The target is the DUF3291 domain-containing protein from Shimia.

Target sequence: MVLVAIGAAKLLHWWDMPQFTVLTALSLRQARAMEENLRADVFPHANHFFSLTVWTSPAAMRRFATSGAHRHALKMGSRLTDTSRFHVYWAEEIPRIPDALAEWHTALPEPLRAQVPRDAA

Starting binder sequence: DDDDDDDDSRRRLYRFARVVSRFLKKSGLSGELVEKIFKVVDNNEGSSKKDLIMQIFFLVLLDLIEYEGIDDPSVVFEYFIKLYRLLS

The predicted pose of the binder on its target:
């Protein structure tokens, strides 16, 4: 069993792309440096940037989310992006990107699902 | 500010993708990145051409940082400007 975290963000202004990319890269380096990290990717999809991270434990994922370069990236990134939403779920193996996107879209808890407009473009 | 005429806009987007791909190959960056770029161009459902261009910028800049080890924001911004000029 592996823990999967997938979230989406939309960049507010094109001129923030260099800063957004640097923050993303630093966060990916932090995640990938942790022994409990099995995968860390960021990719564009449907006018959003998705992050996909896969972990062996919830404690490791929480530590990644609340400290280091990623903590700073979240603080800075809140000024650069809109509609950042995360879904966390258990899987038997590291998911393929299409499968993780399907989980993000269809498995959101009802309160979060209501907050994700179909026309978020 | 040209309208996004399907044929003309698509040709410009593919030309941009080809120019960026040639630049990446000359720089020794992977074919996986080139494949991702053309997937962005091919999968334009629900996305404006501006958004697709920005997605290409993101993929290129991220790969430059990860592959070349460039983490200086000023240098990343210089590459962003170079990519932006390729649009013309």
């Amino acid at each position: 069993m592996v823990l999967v975290a997938i979230g989406a963000a939309k960049l507010l202004h094109w001129w923030d792309m260099p800063q957004f990319t640097v923050l993303t890269a630093l966060s990916l380096r932090q995640a990938r440096a942790m022994e409990e990290n099995l995968r860390a990717d960021v990719f564009p999809h449907a006018n959003h940037f998705f992050s996909l991270t896969v972990w062996t434990s919830p404690a490791a994922m929480r530590r990644f989310a609340t400290s280091g370069a990623h903590r700073h990236a979240l603080k800075m990134g809140s000024r650069l992006t809109d509609t950042s939403r995360f879904h966390v779920y258990w899987a038997e193996e590291i998911p393929r990107i299409p499968d993780a996107l399907a989980e993000w879209h269809t498995a959101l808890p009802e309160p979060l699902r209501a907050q994700v407009p179909r026309d978020a473009a | 500010d040209d309208d996004d005429d399907d044929d003309d806009s698509r040709r410009r987007l593919y030309r941009f993708a080809r120019v960026v791909s040639r630049f990446l190959k000359k720089s020794g960056l992977s074919g996986e990145l080139v494949e991702k770029i053309f997937k962005v161009v091919d999968n334009n459902e629900g996305s404006s051409k501006k958004d697709l261009i920005m997605q290409i910028f993101f993929l290129v800049l991220l790969d430059l940082i990860e592959y070349e080890g460039i983490d200086d924001p000023s240098v990343v911004f210089e590459y962003f400007i170079k990519l932006y000029r390729l649009l013309s």

All structures and binding effects described here are computed predictions, and none has been measured experimentally.

With glycine in place of Met54 and leucine in place of Phe58, binding is predicted to fall sharply. In the third helix of the parent sequence, Met54 lies against target Trp14 and Met17, while Phe58 fills a largely hydrophobic site formed by target Met17, Phe20, Thr21, Thr24, Val42, Pro44 and Phe49. The mutant cannot be placed reliably, plausibly because both mutations remove nonpolar bulk.

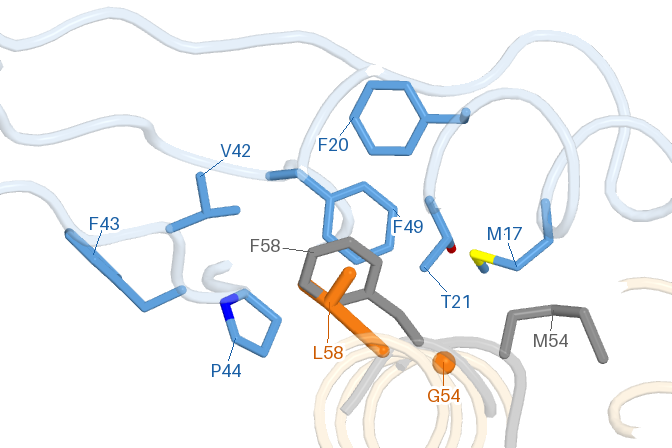
Leucine in place of Phe58 and glycine in place of Met54 near target Met17, Phe20 and Phe49, with old side chains gray, new ones orange and target residues blue. In every panel, a dashed line is a polar contact in that particular model; the discussion ignores those that don't recur across predictions.

For binding, tyrosine in place of Phe58, asparagine in place of Ile65 and aspartate in place of Glu66 are predicted to be strongly detrimental. The binding geometry becomes uncertain. Tyrosine may bury a hydroxyl, asparagine is a polar substitute for a side chain covering target Thr21, Val22 and Ala25, and aspartate may be too short to keep the salt bridge with target Arg32.

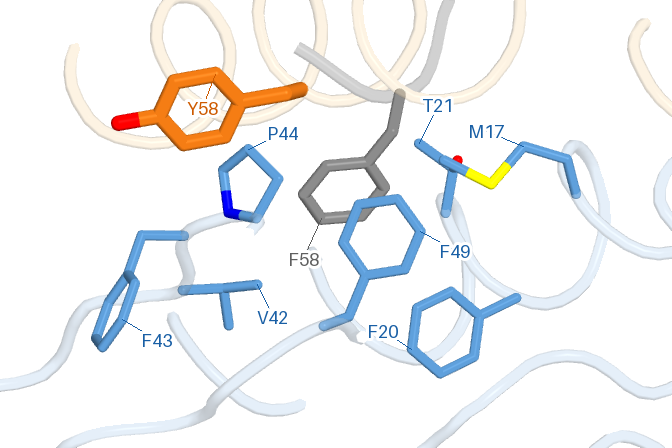
Tyrosine in place of Phe58, with target Met17, Phe20, Val42 and Phe49.

Introduced into this binder, proline in place of Ile70 and tryptophan in place of Phe77 are a predicted setback. Ile70 is a loop residue without lasting target contact, whereas Phe77, in the fourth helix, rests on target Pro18. No dependable complex emerges, and either a stiffened loop or an oversized ring could be responsible.

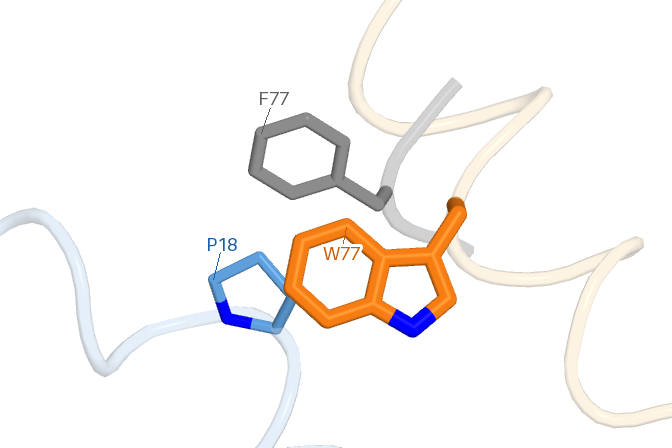
Tryptophan in place of Phe77, beside target Pro18.

With glutamine in place of Ser47 and phenylalanine in place of Leu61, modelled binding is reduced. The binder's loop residue Ser47 originally hydrogen-bonds to target Asn47, and Leu61 meets target Thr21. The new arrangement is unresolved, although an aromatic ring might crowd the target helix.

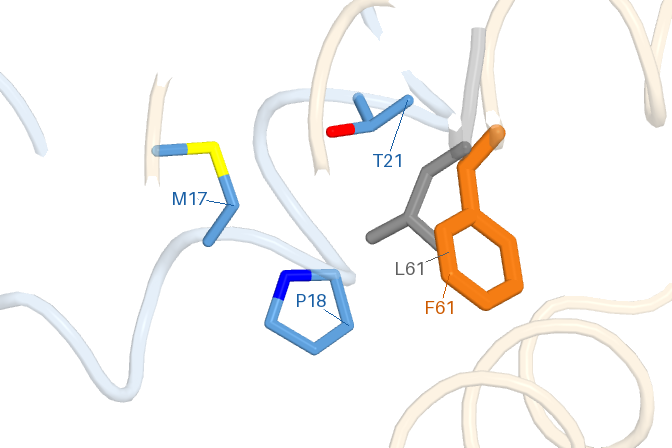
Phenylalanine in place of Leu61, with target Met17, Pro18 and Thr21.

For binding, tyrosine in place of Ser47, valine in place of Gln55 and leucine in place of Val76 are expected to be detrimental. Besides replacing the hydrogen-bonding serine, this design alters the side chains facing target Pro44 (Gln55) and target Pro18 and Val22 (Val76). It has no trustworthy placement, and the cause cannot be isolated.

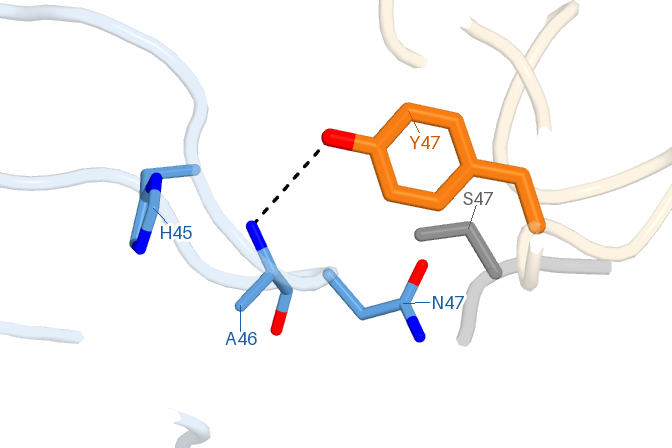
Tyrosine in place of Ser47, near target His45, Ala46 and Asn47.

Introduced together, glutamine in place of Ser47 and valine in place of Pro73 are a predicted improvement. Gln47 exchanges the serine's hydrogen bond for packing against target Ala46 and Asn47. In the fourth helix, Pro73 only grazes target Val22, whereas valine settles against both Gln19 and Val22 of the target. This broader coverage may outweigh the additional loss of a backbone hydrogen bond between binder Ile65 and target Arg29. Glutamine's acceptance here also casts suspicion on Phe61 in the earlier pairing. This design becomes the parent sequence.

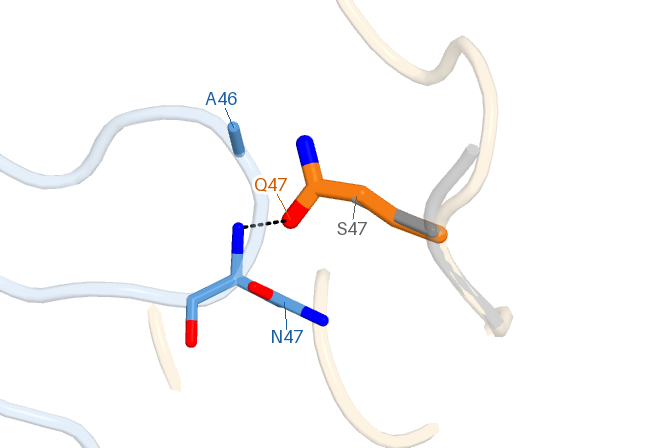
Glutamine in place of Ser47, beside target Ala46 and Asn47.

With histidine in place of Phe58, glutamate in place of Leu62 and histidine in place of Ile65, predicted binding is greatly reduced. These residues form a hydrophobic stripe along the binder's third helix, with Leu62 against target Thr21, Ala25 and Leu28. No credible complex forms, probably because burying polar or charged groups here costs their hydration.

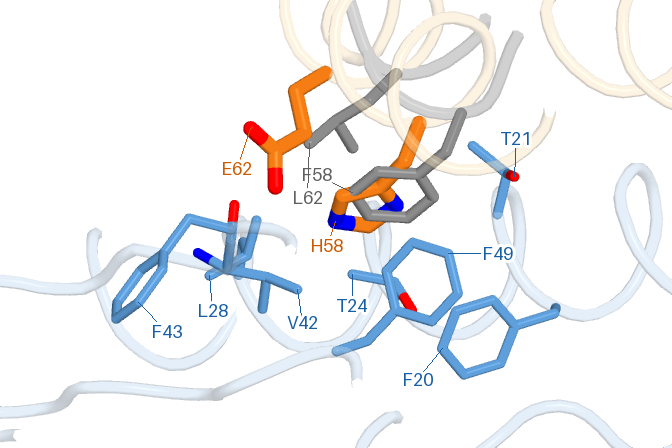
Histidine in place of Phe58 and glutamate in place of Leu62, overlaid on the earlier pose with target Phe20, Thr21, Leu28 and Phe49.

For binding, phenylalanine in place of Lys50 and serine in place of Phe58 are computed to be highly detrimental, and the parent sequence is retained. Its Lys50 lies along target Trp14. An aromatic ring could suit that neighbour, but the binder's position is now ill-defined, and serine would leave the site around residue 58 mostly empty.

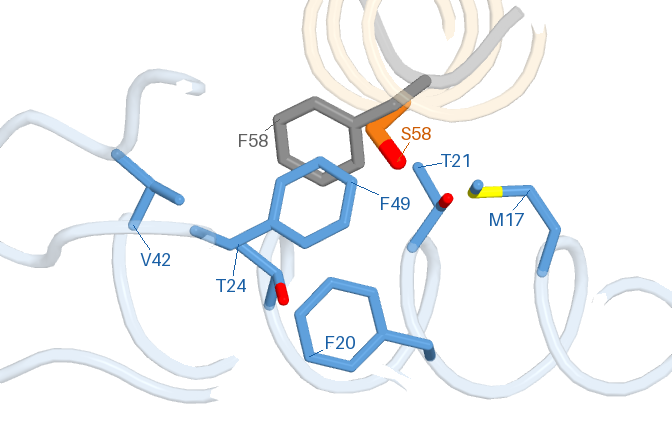
Serine in place of Phe58, overlaid on the earlier pose with target Met17, Phe20, Val42 and Phe49.

Introduced into this binder, leucine in place of Phe58 and glutamine in place of Leu61 are a major predicted setback. Leucine lacks the broad face of the ring, and glutamine puts an amide where a hydrocarbon meets target Thr21. The pose is again unreliable, this time with Met54 intact, which suggests that hydrophobicity alone may not suffice at binder position 58.

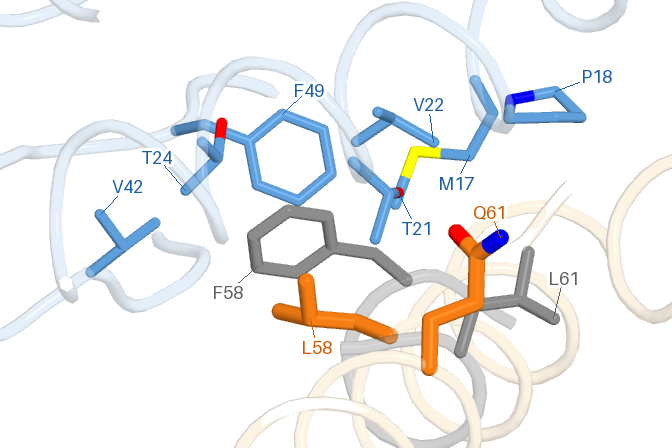
Leucine in place of Phe58 and glutamine in place of Leu61, with target Met17, Thr21, Val42 and Phe49.

With glycine in place of Asp63 and glutamine in place of Phe77, binding is predicted to be enhanced. Position 63, in the third helix, makes no persistent target contact with either residue. Gln77 still rests on target Pro18, so an aromatic ring appears unnecessary there, and binder Val73 now reaches that proline too. A small adjustment of the fourth helix may explain the gain, though neither mutation can be credited alone. Both enter the parent sequence.

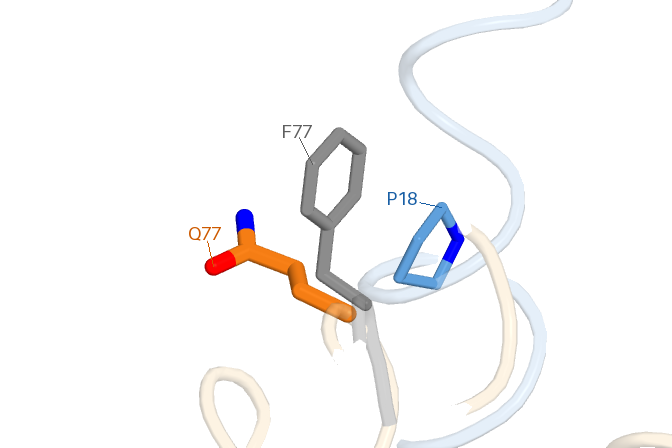
Glutamine in place of Phe77, beside target Pro18.

For binding, lysine in place of Asp5 and serine in place of Val40 are predicted to be detrimental. These positions, in the first and second helices, have no sustained target contact before or after. Binder Gln55 even gains a hydrogen bond to the backbone of target Ala46, so the contacts do not explain the decline.

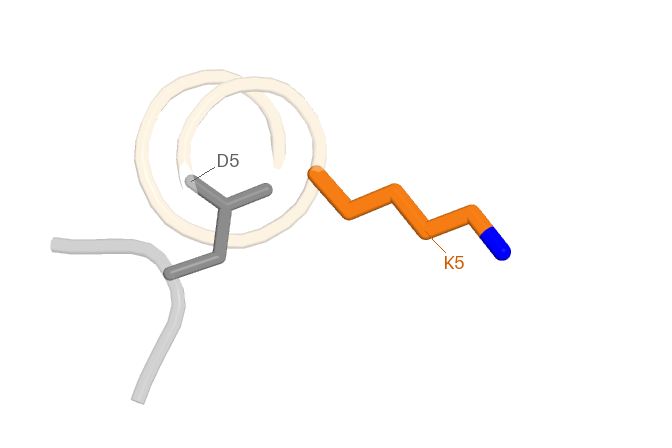
Lysine in place of Asp5, with the old binder overlaid on the new pose and no target residue close enough to draw.

Introduced together, tryptophan in place of Met54 and tryptophan in place of Phe58 are a severe setback for modelled binding. The original side chains sit one helical turn apart and both touch target Met17. Two indole rings may overfill this space, consistent with the lack of a well-defined complex.

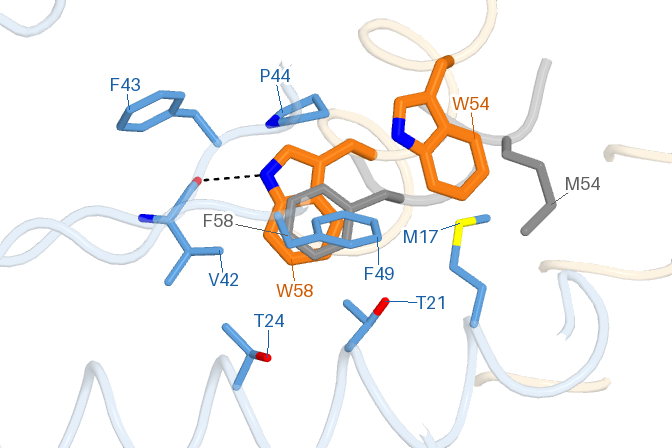
Tryptophan in place of both Phe58 and Met54, with target Met17, Thr21, Val42 and Phe49.

With asparagine in place of Phe58, proline in place of Val76 and methionine in place of Phe80, expected binding is much reduced. Phe80 normally covers target Trp14, Met17 and Pro18. The design loses that ring, makes position 58 small and polar, and risks distorting the fourth helix with proline. Any of these could account for its uncertain placement.

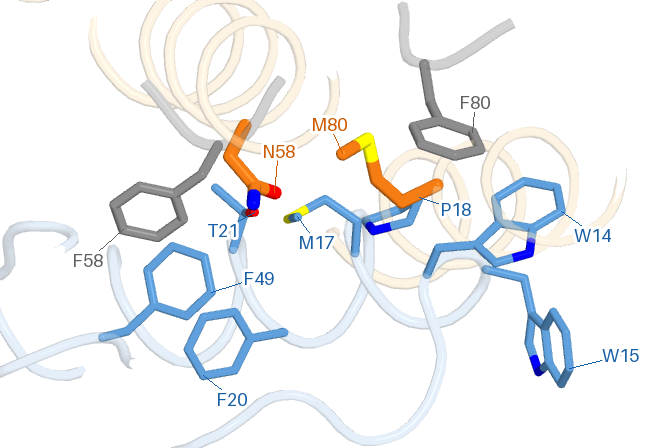
Asparagine in place of Phe58 and methionine in place of Phe80, overlaid on the earlier pose with target Trp14, Met17, Pro18 and Phe20.

For binding, isoleucine in place of Glu45, valine in place of Gln47 and methionine in place of Glu66 are predicted to be very detrimental. In the parent sequence, the loop residue Glu45 has no regular target partner, and Gln47 now only brushes target Asn47 and Ala121. No convincing pose is found. The clearest chemical loss is the salt bridge to target Arg32, which methionine cannot form, although the loop mutations may contribute.

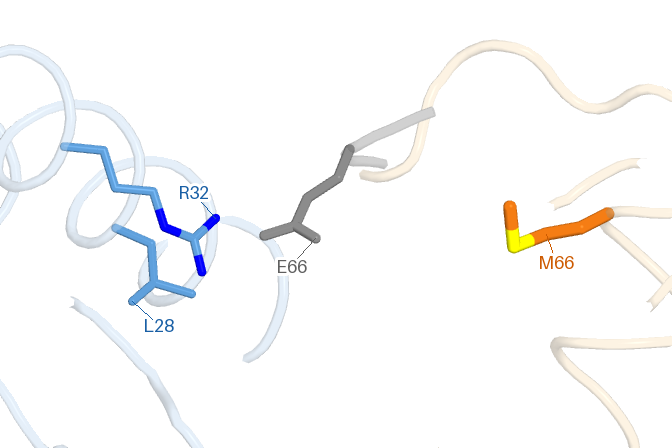
Methionine in place of Glu66, overlaid on the earlier pose with target Leu28 and Arg32.

Introduced into this binder, lysine in place of Ser27, glutamate in place of Asn43 and asparagine in place of Gln55 are a predicted improvement. Position 27, in the first helix, stays without steady contact, and loop position 43 gives up a marginal touch on target Ala121. The shorter Asn55 still meets target Pro44. These contacts offer no clear reason for the gain, but all three mutations pass into the parent sequence.

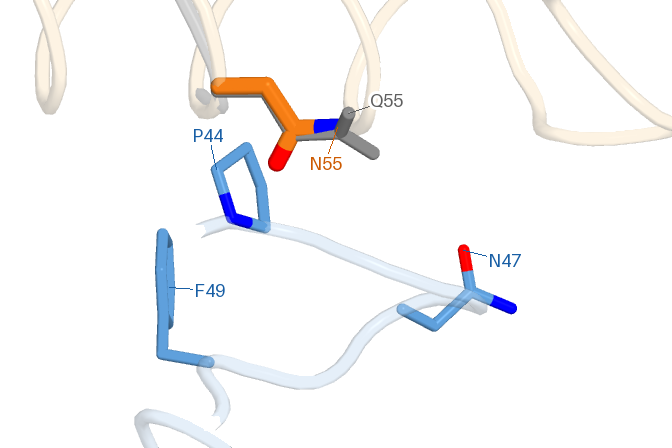
Asparagine in place of Gln55, with target Pro44, Asn47 and Phe49.

With serine in place of Asp6 and leucine in place of Met54, predicted binding is roughly maintained. Position 6 remains without a stable target contact, and leucine lies against target Trp14 and Met17 as methionine does. A nonpolar side chain of similar size thus seems acceptable, but the parent sequence is kept.

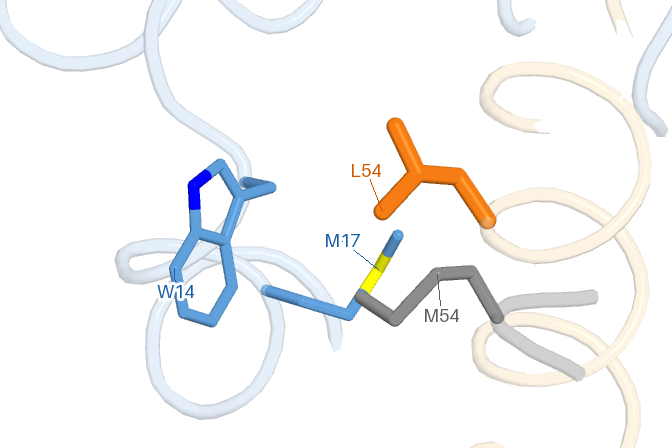
Leucine in place of Met54, beside target Trp14 and Met17.

The best design carries Lys27, Glu43, Gln47, Asn55, Gly63, Val73 and Gln77. It is predicted to bind far better than the starting binder, through a confidently modelled interface.

Final binder sequence: DDDDDDDDSRRRLYRFARVVSRFLKKKGLSGELVEKIFKVVDENEGQSKKDLIMNIFFLVLLGLIEYEGIDDVSVVQEYFIKLYRLLS

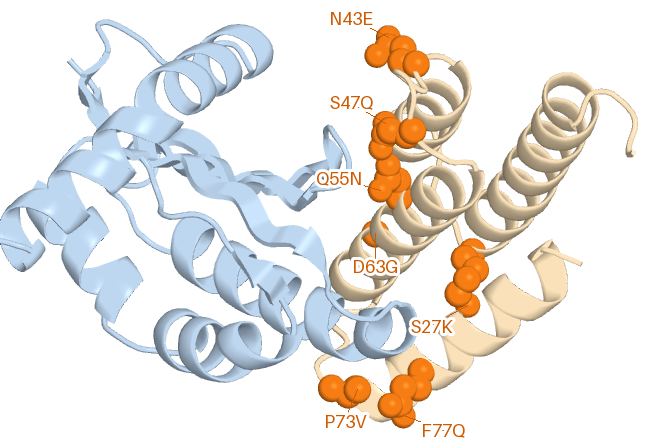
The final complex, with the target pale blue, the binder pale orange and side chains that differ from the start as orange spheres.

Against this target, the predictions favor a largely hydrophobic face built from the binder's third and fourth helices. At its centre is Phe58, lodged among target Met17, Phe20, Thr24, Val42, Pro44 and Phe49. Every design with a smaller, larger or more polar residue there fares far worse, although each also carries other mutations. Around it, the favored binder residues are methionine or leucine at 54 and phenylalanine at 80 for target Trp14 and Met17, with aliphatic Leu61, Leu62 and Ile65 along the target helix from Thr21 to Leu28. Compact valines at 73 and 76 cover target Pro18 and Val22.

At the margins, the predictions favor keeping Glu66 opposite target Arg32, and they accommodate the amides of binder Asn55 and Gln77 against target Pro44 and Pro18, respectively. They argue against polar groups in the hydrophobic stripe, against hollowing it out, and against enlarging its side chains into bulkier rings.